Mutating a nanobody against PndC

Target, the post-segregation killing protein PndC from Gammaproteobacteria: MATRSNICVKVGDVYRTVYCQWDGYLAHNGAILFEYYDSQELAEELVSHGDMLTLDKKCSKPNGHSYENPVDGYTVYYGRDRGEKNTGYIESTTRPLCNEEYLYVFEDGKWHVESEYIPNGYQELTEELISFAC

Starting binder, a nanobody (VHH) of 118 residues: EVQLVESGGGLVQAGGSLRLSCAASGSISLIAESRWYRQAPGKQRELVASITFFGRTKYVDSVKGRFTISRDNAENTLYLQMNSLKPEDTAVYYCWDLITGGGMTEYWGQGTQVTVSS

Predicted structure:
């Protein structure tokens, strides 16, 4: 059973939001975003390729990487890696609602998280919060 | 799938040292936490040390200052450096990894015997 998430980056006055189908919980997607996508540039690059099947440590496309044959350590995208249409990010002028199990938003230089499974609503994603979920 | 293999156990005199290793192999996405457990004859298995994805460590009081847990993320290998060994450290030592990606799954090694003679 998948744990779905939205992954979002604020760029100027707009939010760019994509979908990720798998492993949206703190101990996986939370940890990866916190550790490997820890800057505006990296968050923007991650989201730029659209909706994801799986999130991983790098979001570039190495030789041989595809939906059918993913290279370990690389994010798999529905559009870039499978050829699906209409998988690009959605822009909004307000922060997206948490409509999936987890919402991750990069703004003001750091990741934030909201989920029905975490108390206290929208909050900064921290090493302590991720570690507690283990 | 994932397999954990411990090594480095053996017989050592009190005051000596051993270094345990636990190599993880297979399709490994992310190791969220690693632990060493031990089980002495007739006793329940007990936590000895843990290390999180971010490198935060914890130890049971009886080994603090003597044991050091560490992990080589490039080799997916967990270590336990055991110094100033005592007869009461005699046990089978097990590694444990919590691996995420495609679900959250615990994996156990088969164990390695550590025997400390007086």
């Amino acid at each position: 059973m998948a744990t779905r998430s939205n992954i979002c980056v604020k760029v100027g006055d707009v939010y760019r939001t994509v979908y990720c189908q798998w492993d949206g919980y703190l101990a996986h997607n939370g940890a990866i975003l916190f550790e490997y996508y820890d800057s505006q540039e990296l968050a923007e690059e991650l989201v730029s390729h659209g909706d994801m099947l799986t999130l991983d440590k790098k979001c570039s496309k190495p030789n041989g990487h595809s939906y059918e044959n993913p290279v370990d350590g690389y994010t798999v995208y529905y559009g870039r890696d499978r050829g699906e249409k209409n998988t690009g990010y959605i822009e909004s002028t307000t922060r997206p609602l948490c409509n999936e199990e987890y919402l991750y938003v990069f703004e003001d230089g750091k990741w934030h998280v909201e989920s029905e499974y975490i108390p206290n609503g929208y909050q900064e994603l921290t090493e302590e919060l991720i570690s507690f979920a283990c | 799938e994932v397999q954990l293999v411990e090594s480095g156990g053996g017989l050592v005199q009190a005051g000596g040292s051993l270094r345990l290793s636990c190599a993880a192999s297979g399709s490994i996405s992310l190791i969220a936490e690693s632990r060493w457990y031990r089980q002495a004859p007739g006793k329940q298995r007990e936590l000895v040390a843990s290390i999180t994805f971010f490198g935060r460590t914890k130890y049971v009081d009886s080994v603090k200052g003597r044991f050091t847990i560490s992990r080589d993320n490039a080799e997916n290998t967990l270590y336990l450096q055991m110094n100033s060994l005592k007869p009461e450290d005699t046990a089978v030592y097990y590694c444990w990894d919590l691996i995420t990606g495609g679900g959250m799954t615990e994996y156990w090694g088969q164990g390695t015997q550590v025997t400390v003679s007086s």

The site has a helical part and a loop part. On the target's helices, Phe53 of the binder's CDR2 rests against Ala31, Glu35 and Tyr36, and binder Phe54 against Phe34, Glu127 and Ile130. Binder Arg56 forms a salt bridge with target Glu127, while Leu30 of CDR1 meets target Ile32.

CDR3 covers the loop part. Its Thr100 sits against target Tyr25, Ala27 and His28, its Gly101, Gly102 and Gly103 make backbone hydrogen bonds to target Asp23 or Tyr25, and its Met104 leans on Tyr25.

Numbering is sequential along each chain and follows no antibody scheme. Every structure and binding verdict here comes from prediction, and none has been measured. Each round mutates the working design, meaning the best one so far.

Problem 1. In predicted binding, is S29N+F54G an improvement or a regression over the starting design?

Solution. A large regression, with no reliable binding pose. Binder Ser29 only grazes target His28, Asp56 and Lys57, whereas glycine at 54 removes a whole ring from between the helices. That loss is the likelier cause, though the mutations are not tested separately.

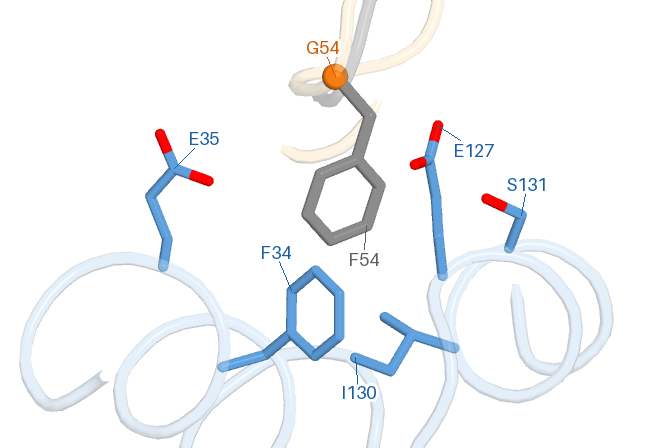
F54G overlaid on the earlier pose, with the old side chain in gray, the new residue in orange and target Phe34, Glu127, Ile130 and their neighbours in blue. The close-ups each come from a single predicted structure, whose polar contacts are dashed; the text follows the consensus of the predictions, so the two can differ.

Problem 2. Rate E33I+F54Y for modelled binding: helps, hurts, or neutral?

Solution. It hurts badly, and the binder cannot be placed with confidence. Binder Glu33, lightly touching target Cys134, becomes branched and nonpolar, while the ring at 54 gains a hydroxyl. There may be no room for that group near target Phe34 and Ile130, but either mutation could be responsible.

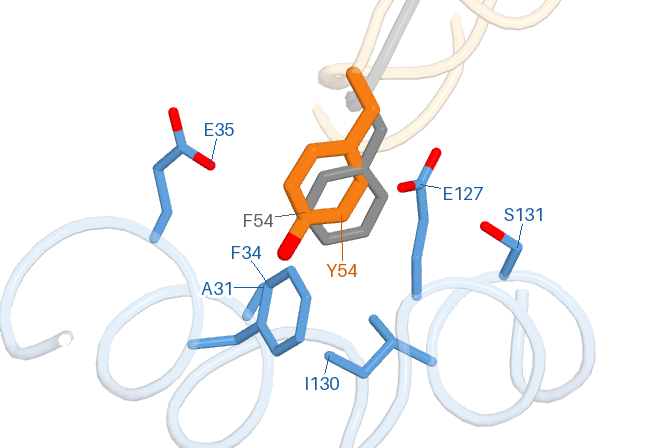
F54Y overlaid on the earlier pose, near target Ala31, Phe34, Glu127 and Ile130.

Problem 3. Categorise the prediction for E33W: affinity-enhancing, affinity-reducing, or affinity-neutral?

Solution. Strongly affinity-reducing in the model, which finds no convincing complex. Binder Glu33 has little contact with target Cys134 to lose, so the bulky indole probably crowds the target's C-terminal end or disturbs the binder's own loops.

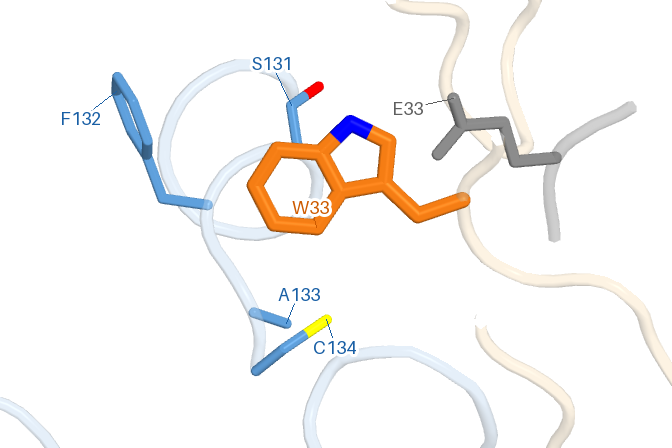
E33W beside target Ser131, Phe132, Ala133 and Cys134.

Problem 4. Evaluate L98N+G101T: is it predicted to be a better binder, a worse binder, or equivalent?

Solution. A far worse binder, without a dependable pose. Binder Leu98 only brushes target Cys134, and the Gly101 backbone hydrogen-bonds to target Tyr25. Threonine may restrict a turn that glycine allows, although making position 98 polar could also unsettle CDR3.

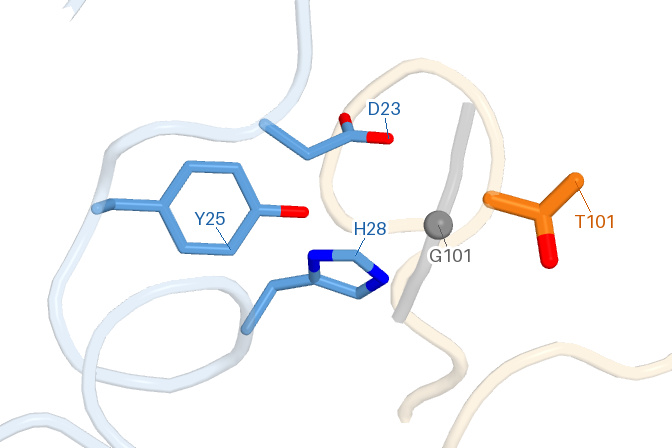
G101T beside target Asp23, Tyr25 and His28.

Problem 5. Does G102R reduce the binder's predicted affinity for the target?

Solution. No, it raises it, and G102R joins the working design. Arg102 keeps the backbone hydrogen bond to target Asp23 and adds packing against target Trp22, whose broad ring suits arginine's long, flat-tipped side chain. The gain comes even though binder Thr100 loses target Ala27 and binder Gly101 loses its bond to Tyr25.

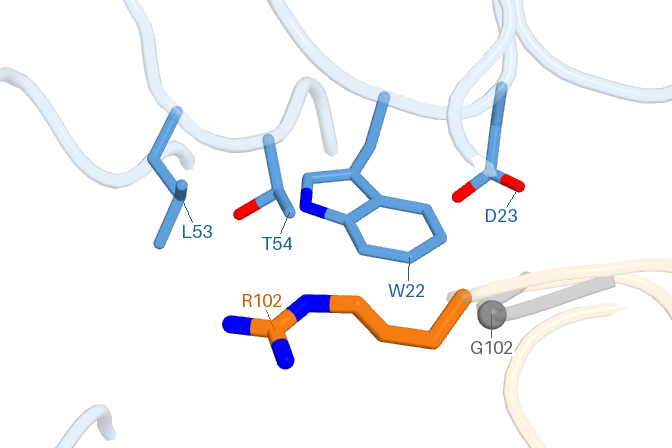
G102R beside target Trp22, Asp23, Leu53 and Thr54.

Problem 6. In computed binding, is F54W an improvement or a regression over the working design?

Solution. A large regression. Tryptophan keeps target Glu127 and Ile130 but trades Phe34 for Ala31. Binder Leu30 comes away from target Ile32, and binder Phe53 from Ala31. The larger ring seems to displace its neighbours, and a new backbone hydrogen bond between binder Ser29 and target Lys57 does not compensate.

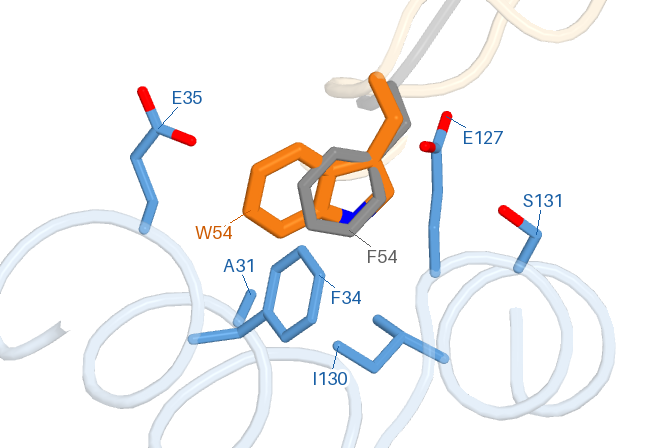
F54W among target Ala31, Phe34, Glu127 and Ile130.

Problem 7. Rate K58E for predicted binding: helps, hurts, or neutral?

Solution. About neutral, so the working design keeps Lys58. Neither side chain at this CDR2 position holds a steady contact with the target. Binder Phe54 picks up target Glu35, with no clear benefit.

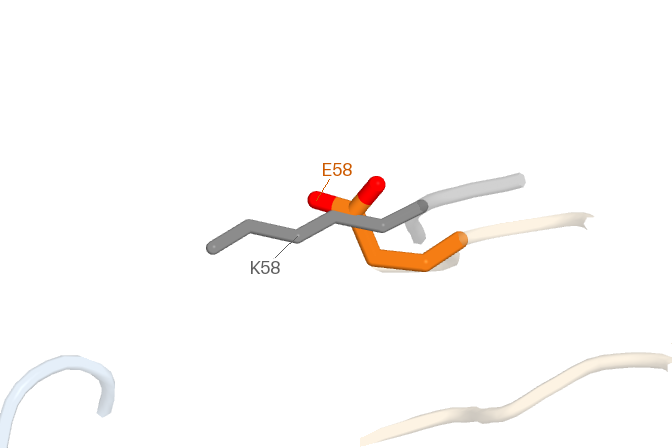
K58E, with no target residue near enough to draw.

Problem 8. Categorise S29T+F54I: is it expected to enhance affinity, reduce it, or be neutral?

Solution. It sharply reduces expected affinity and leaves the pose uncertain. Threonine adds a methyl at the edge of the site, near target Asp56. Isoleucine keeps position 54 hydrophobic, but may fail to fill the flat ring's place against target Phe34 and Ile130. The two effects cannot be separated.

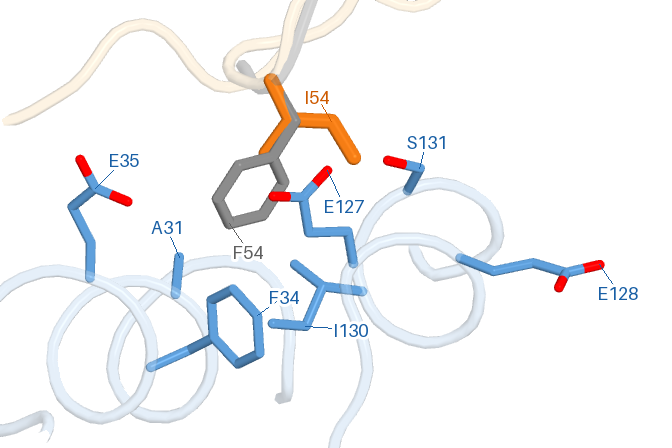
F54I overlaid on the earlier pose, near target Ala31, Phe34, Glu127 and Ile130.

Problem 9. Evaluate E33M+R56T as modelled: better binder, worse binder, or equivalent?

Solution. A better binder by prediction, and both mutations carry forward alongside G102R. Met33 settles against target Cys134, which glutamate only skims, and a flexible nonpolar chain plausibly suits that cysteine. Binder Arg56 has already lost its salt bridge and merely grazes target Glu128, Ser131 and Phe132, while Thr56 grazes Glu127. Binder Thr100 also regains target Ala27. Neither mutation can be credited alone.

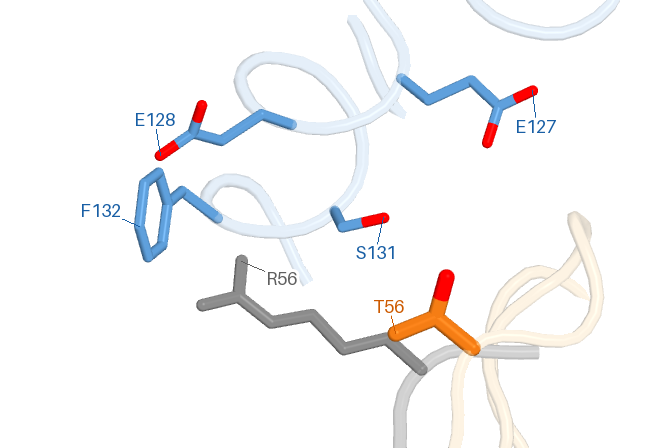
R56T beside target Glu127, Glu128, Ser131 and Phe132.

Problem 10. Does F54K reduce the binder's computed affinity?

Solution. Yes, severely, and no credible pose remains. Phe54 now nestles among target Ala31, Phe34, Glu35, Glu127 and Ile130. The glutamates might seem to invite lysine, but the result suggests that this spot needs a nonpolar ring more than a complementary charge.

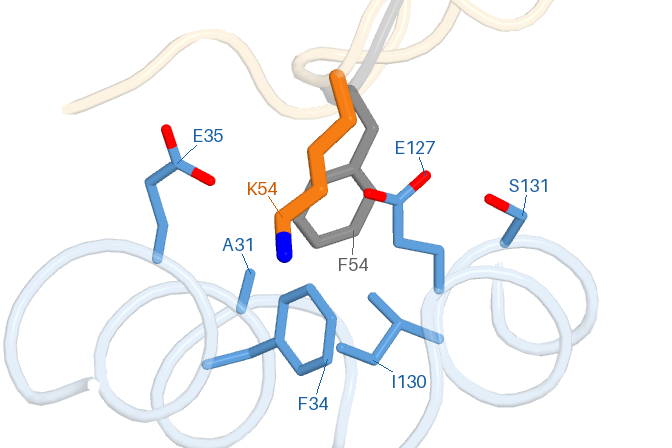
F54K overlaid on the earlier pose, near target Phe34, Glu35, Glu127 and Ile130.

Problem 11. In predicted binding, is F54L+G103K an improvement or a regression over the working design?

Solution. A large regression, with no trustworthy placement. Leucine offers the helices less surface than phenylalanine. Lysine adds a long side chain where binder Gly103 brings its backbone close enough to bond with target Asp23 and Tyr25. Either could do the damage.

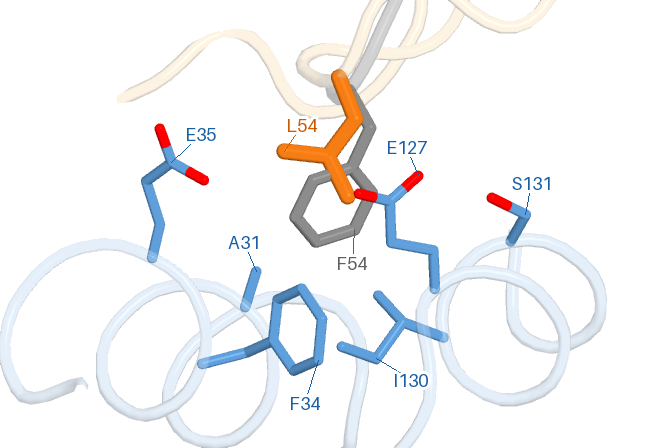
F54L overlaid on the earlier pose, near target Ala31, Phe34, Glu127 and Ile130.

Problem 12. Rate L30D+G101R for computed binding: helps, hurts, or neutral?

Solution. It hurts greatly, and the model settles on no clear complex. Aspartate puts a charge where binder Leu30 lies against target His28 and Ile32. Arginine adds bulk where binder Gly101 skims target Asp23, Tyr25 and His28. Lost hydrophobic packing and a crowded loop are both plausible causes.

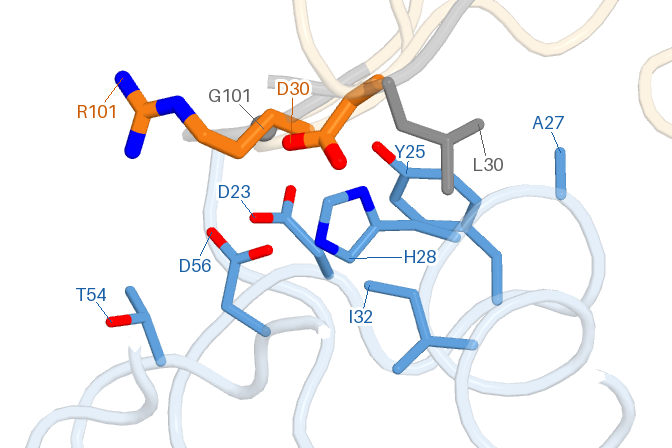
L30D+G101R overlaid on the earlier pose, near target Asp23, Tyr25, His28 and Ile32.

Problem 13. Categorise the prediction for T100A: affinity-enhancing, affinity-reducing, or affinity-neutral?

Solution. Strongly affinity-reducing in the model, with no secure pose. Binder Thr100 fits against target Tyr25, Ala27 and His28 and hydrogen-bonds to that histidine. Alanine lacks its hydroxyl and a methyl, so this lone mutation suggests that the small polar side chain anchors CDR3.

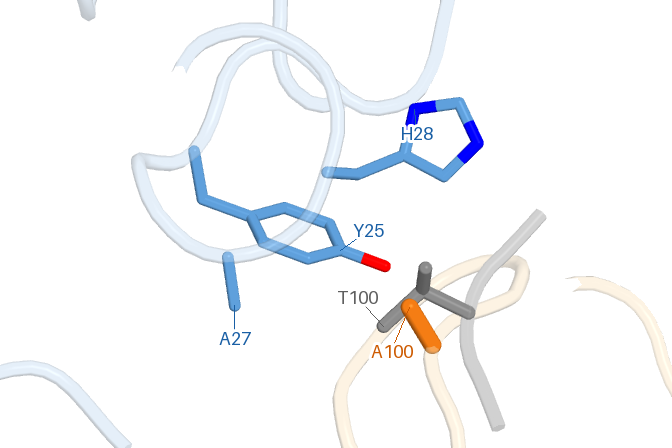
T100A beside target Tyr25, Ala27 and His28.

Problem 14. Evaluate K58E, now alongside E33M+R56T: is it predicted to bind better, worse, or equivalently?

Solution. Better, and K58E enters the working design. Position 58 still makes no lasting contact with the target, and binder Phe53 loses target Tyr36, so the contacts do not explain the gain. The contrast with round 7 may reflect the changed background or variation between predictions.

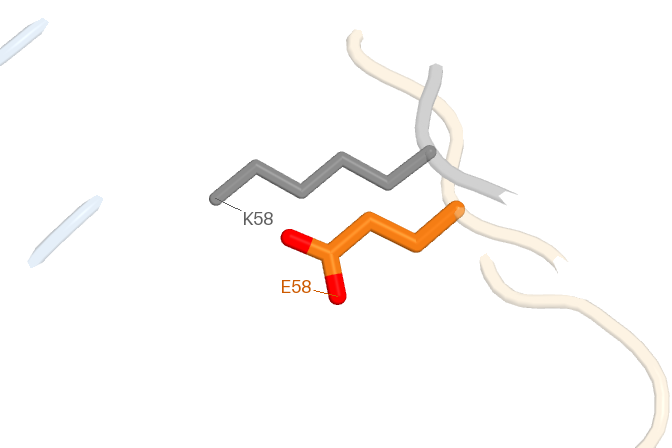
K58E, with no target residue within drawing distance.

Problem 15. Does R102G reduce the binder's predicted affinity for the target?

Solution. No, it leaves it about as is, and Arg102 stays. Glycine gives up target Trp22 but keeps the backbone hydrogen bond to Asp23, while binder Leu98 gains packing against target Cys134. The arginine that helps in round 5 appears dispensable in this background.

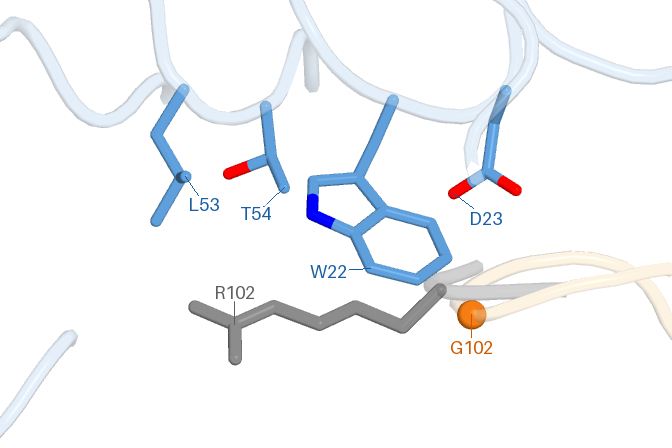
R102G beside target Trp22, Asp23, Leu53 and Thr54.

The best design overall carries E33M+R56T+K58E+G102R: EVQLVESGGGLVQAGGSLRLSCAASGSISLIAMSRWYRQAPGKQRELVASITFFGTTEYVDSVKGRFTISRDNAENTLYLQMNSLKPEDTAVYYCWDLITGRGMTEYWGQGTQVTVSS

It is predicted to bind far better than the starting design, though confidence in its modelled interface is only moderate.

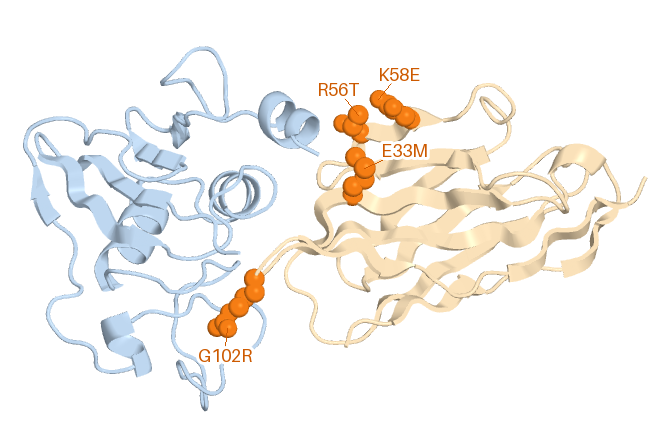
The whole final complex, with the target in pale blue, the binder in pale orange and the mutated side chains as orange spheres.

The predictions favor a binder that holds both parts of the PndC site. On the helices, they favor phenylalanine at binder position 54, against target Ala31, Phe34, Glu127 and Ile130, supported by the binder's hydrophobic Phe53 and Leu30. Every variant that replaces Phe54 fares far worse, though only tryptophan and lysine are tested alone.

On the loop, they favor binder Thr100 against target Tyr25 and His28, Met104 on Tyr25, and a CDR3 backbone able to bond with Asp23 and Tyr25. Glycine is the safest choice at binder positions 101 and 103, judging from paired mutations, while 102 accepts arginine or glycine. At the rim, binder Ser27 and Ser29 hydrogen-bond to target Asp72 and Asp56, respectively. Binder Met33, against target Cys134, is favored together with Thr56, and Glu58 is favored in their company.

The predictions argue against tryptophan at binder position 33, extra bulk or a positive charge at 54, and trimming Thr100 to alanine.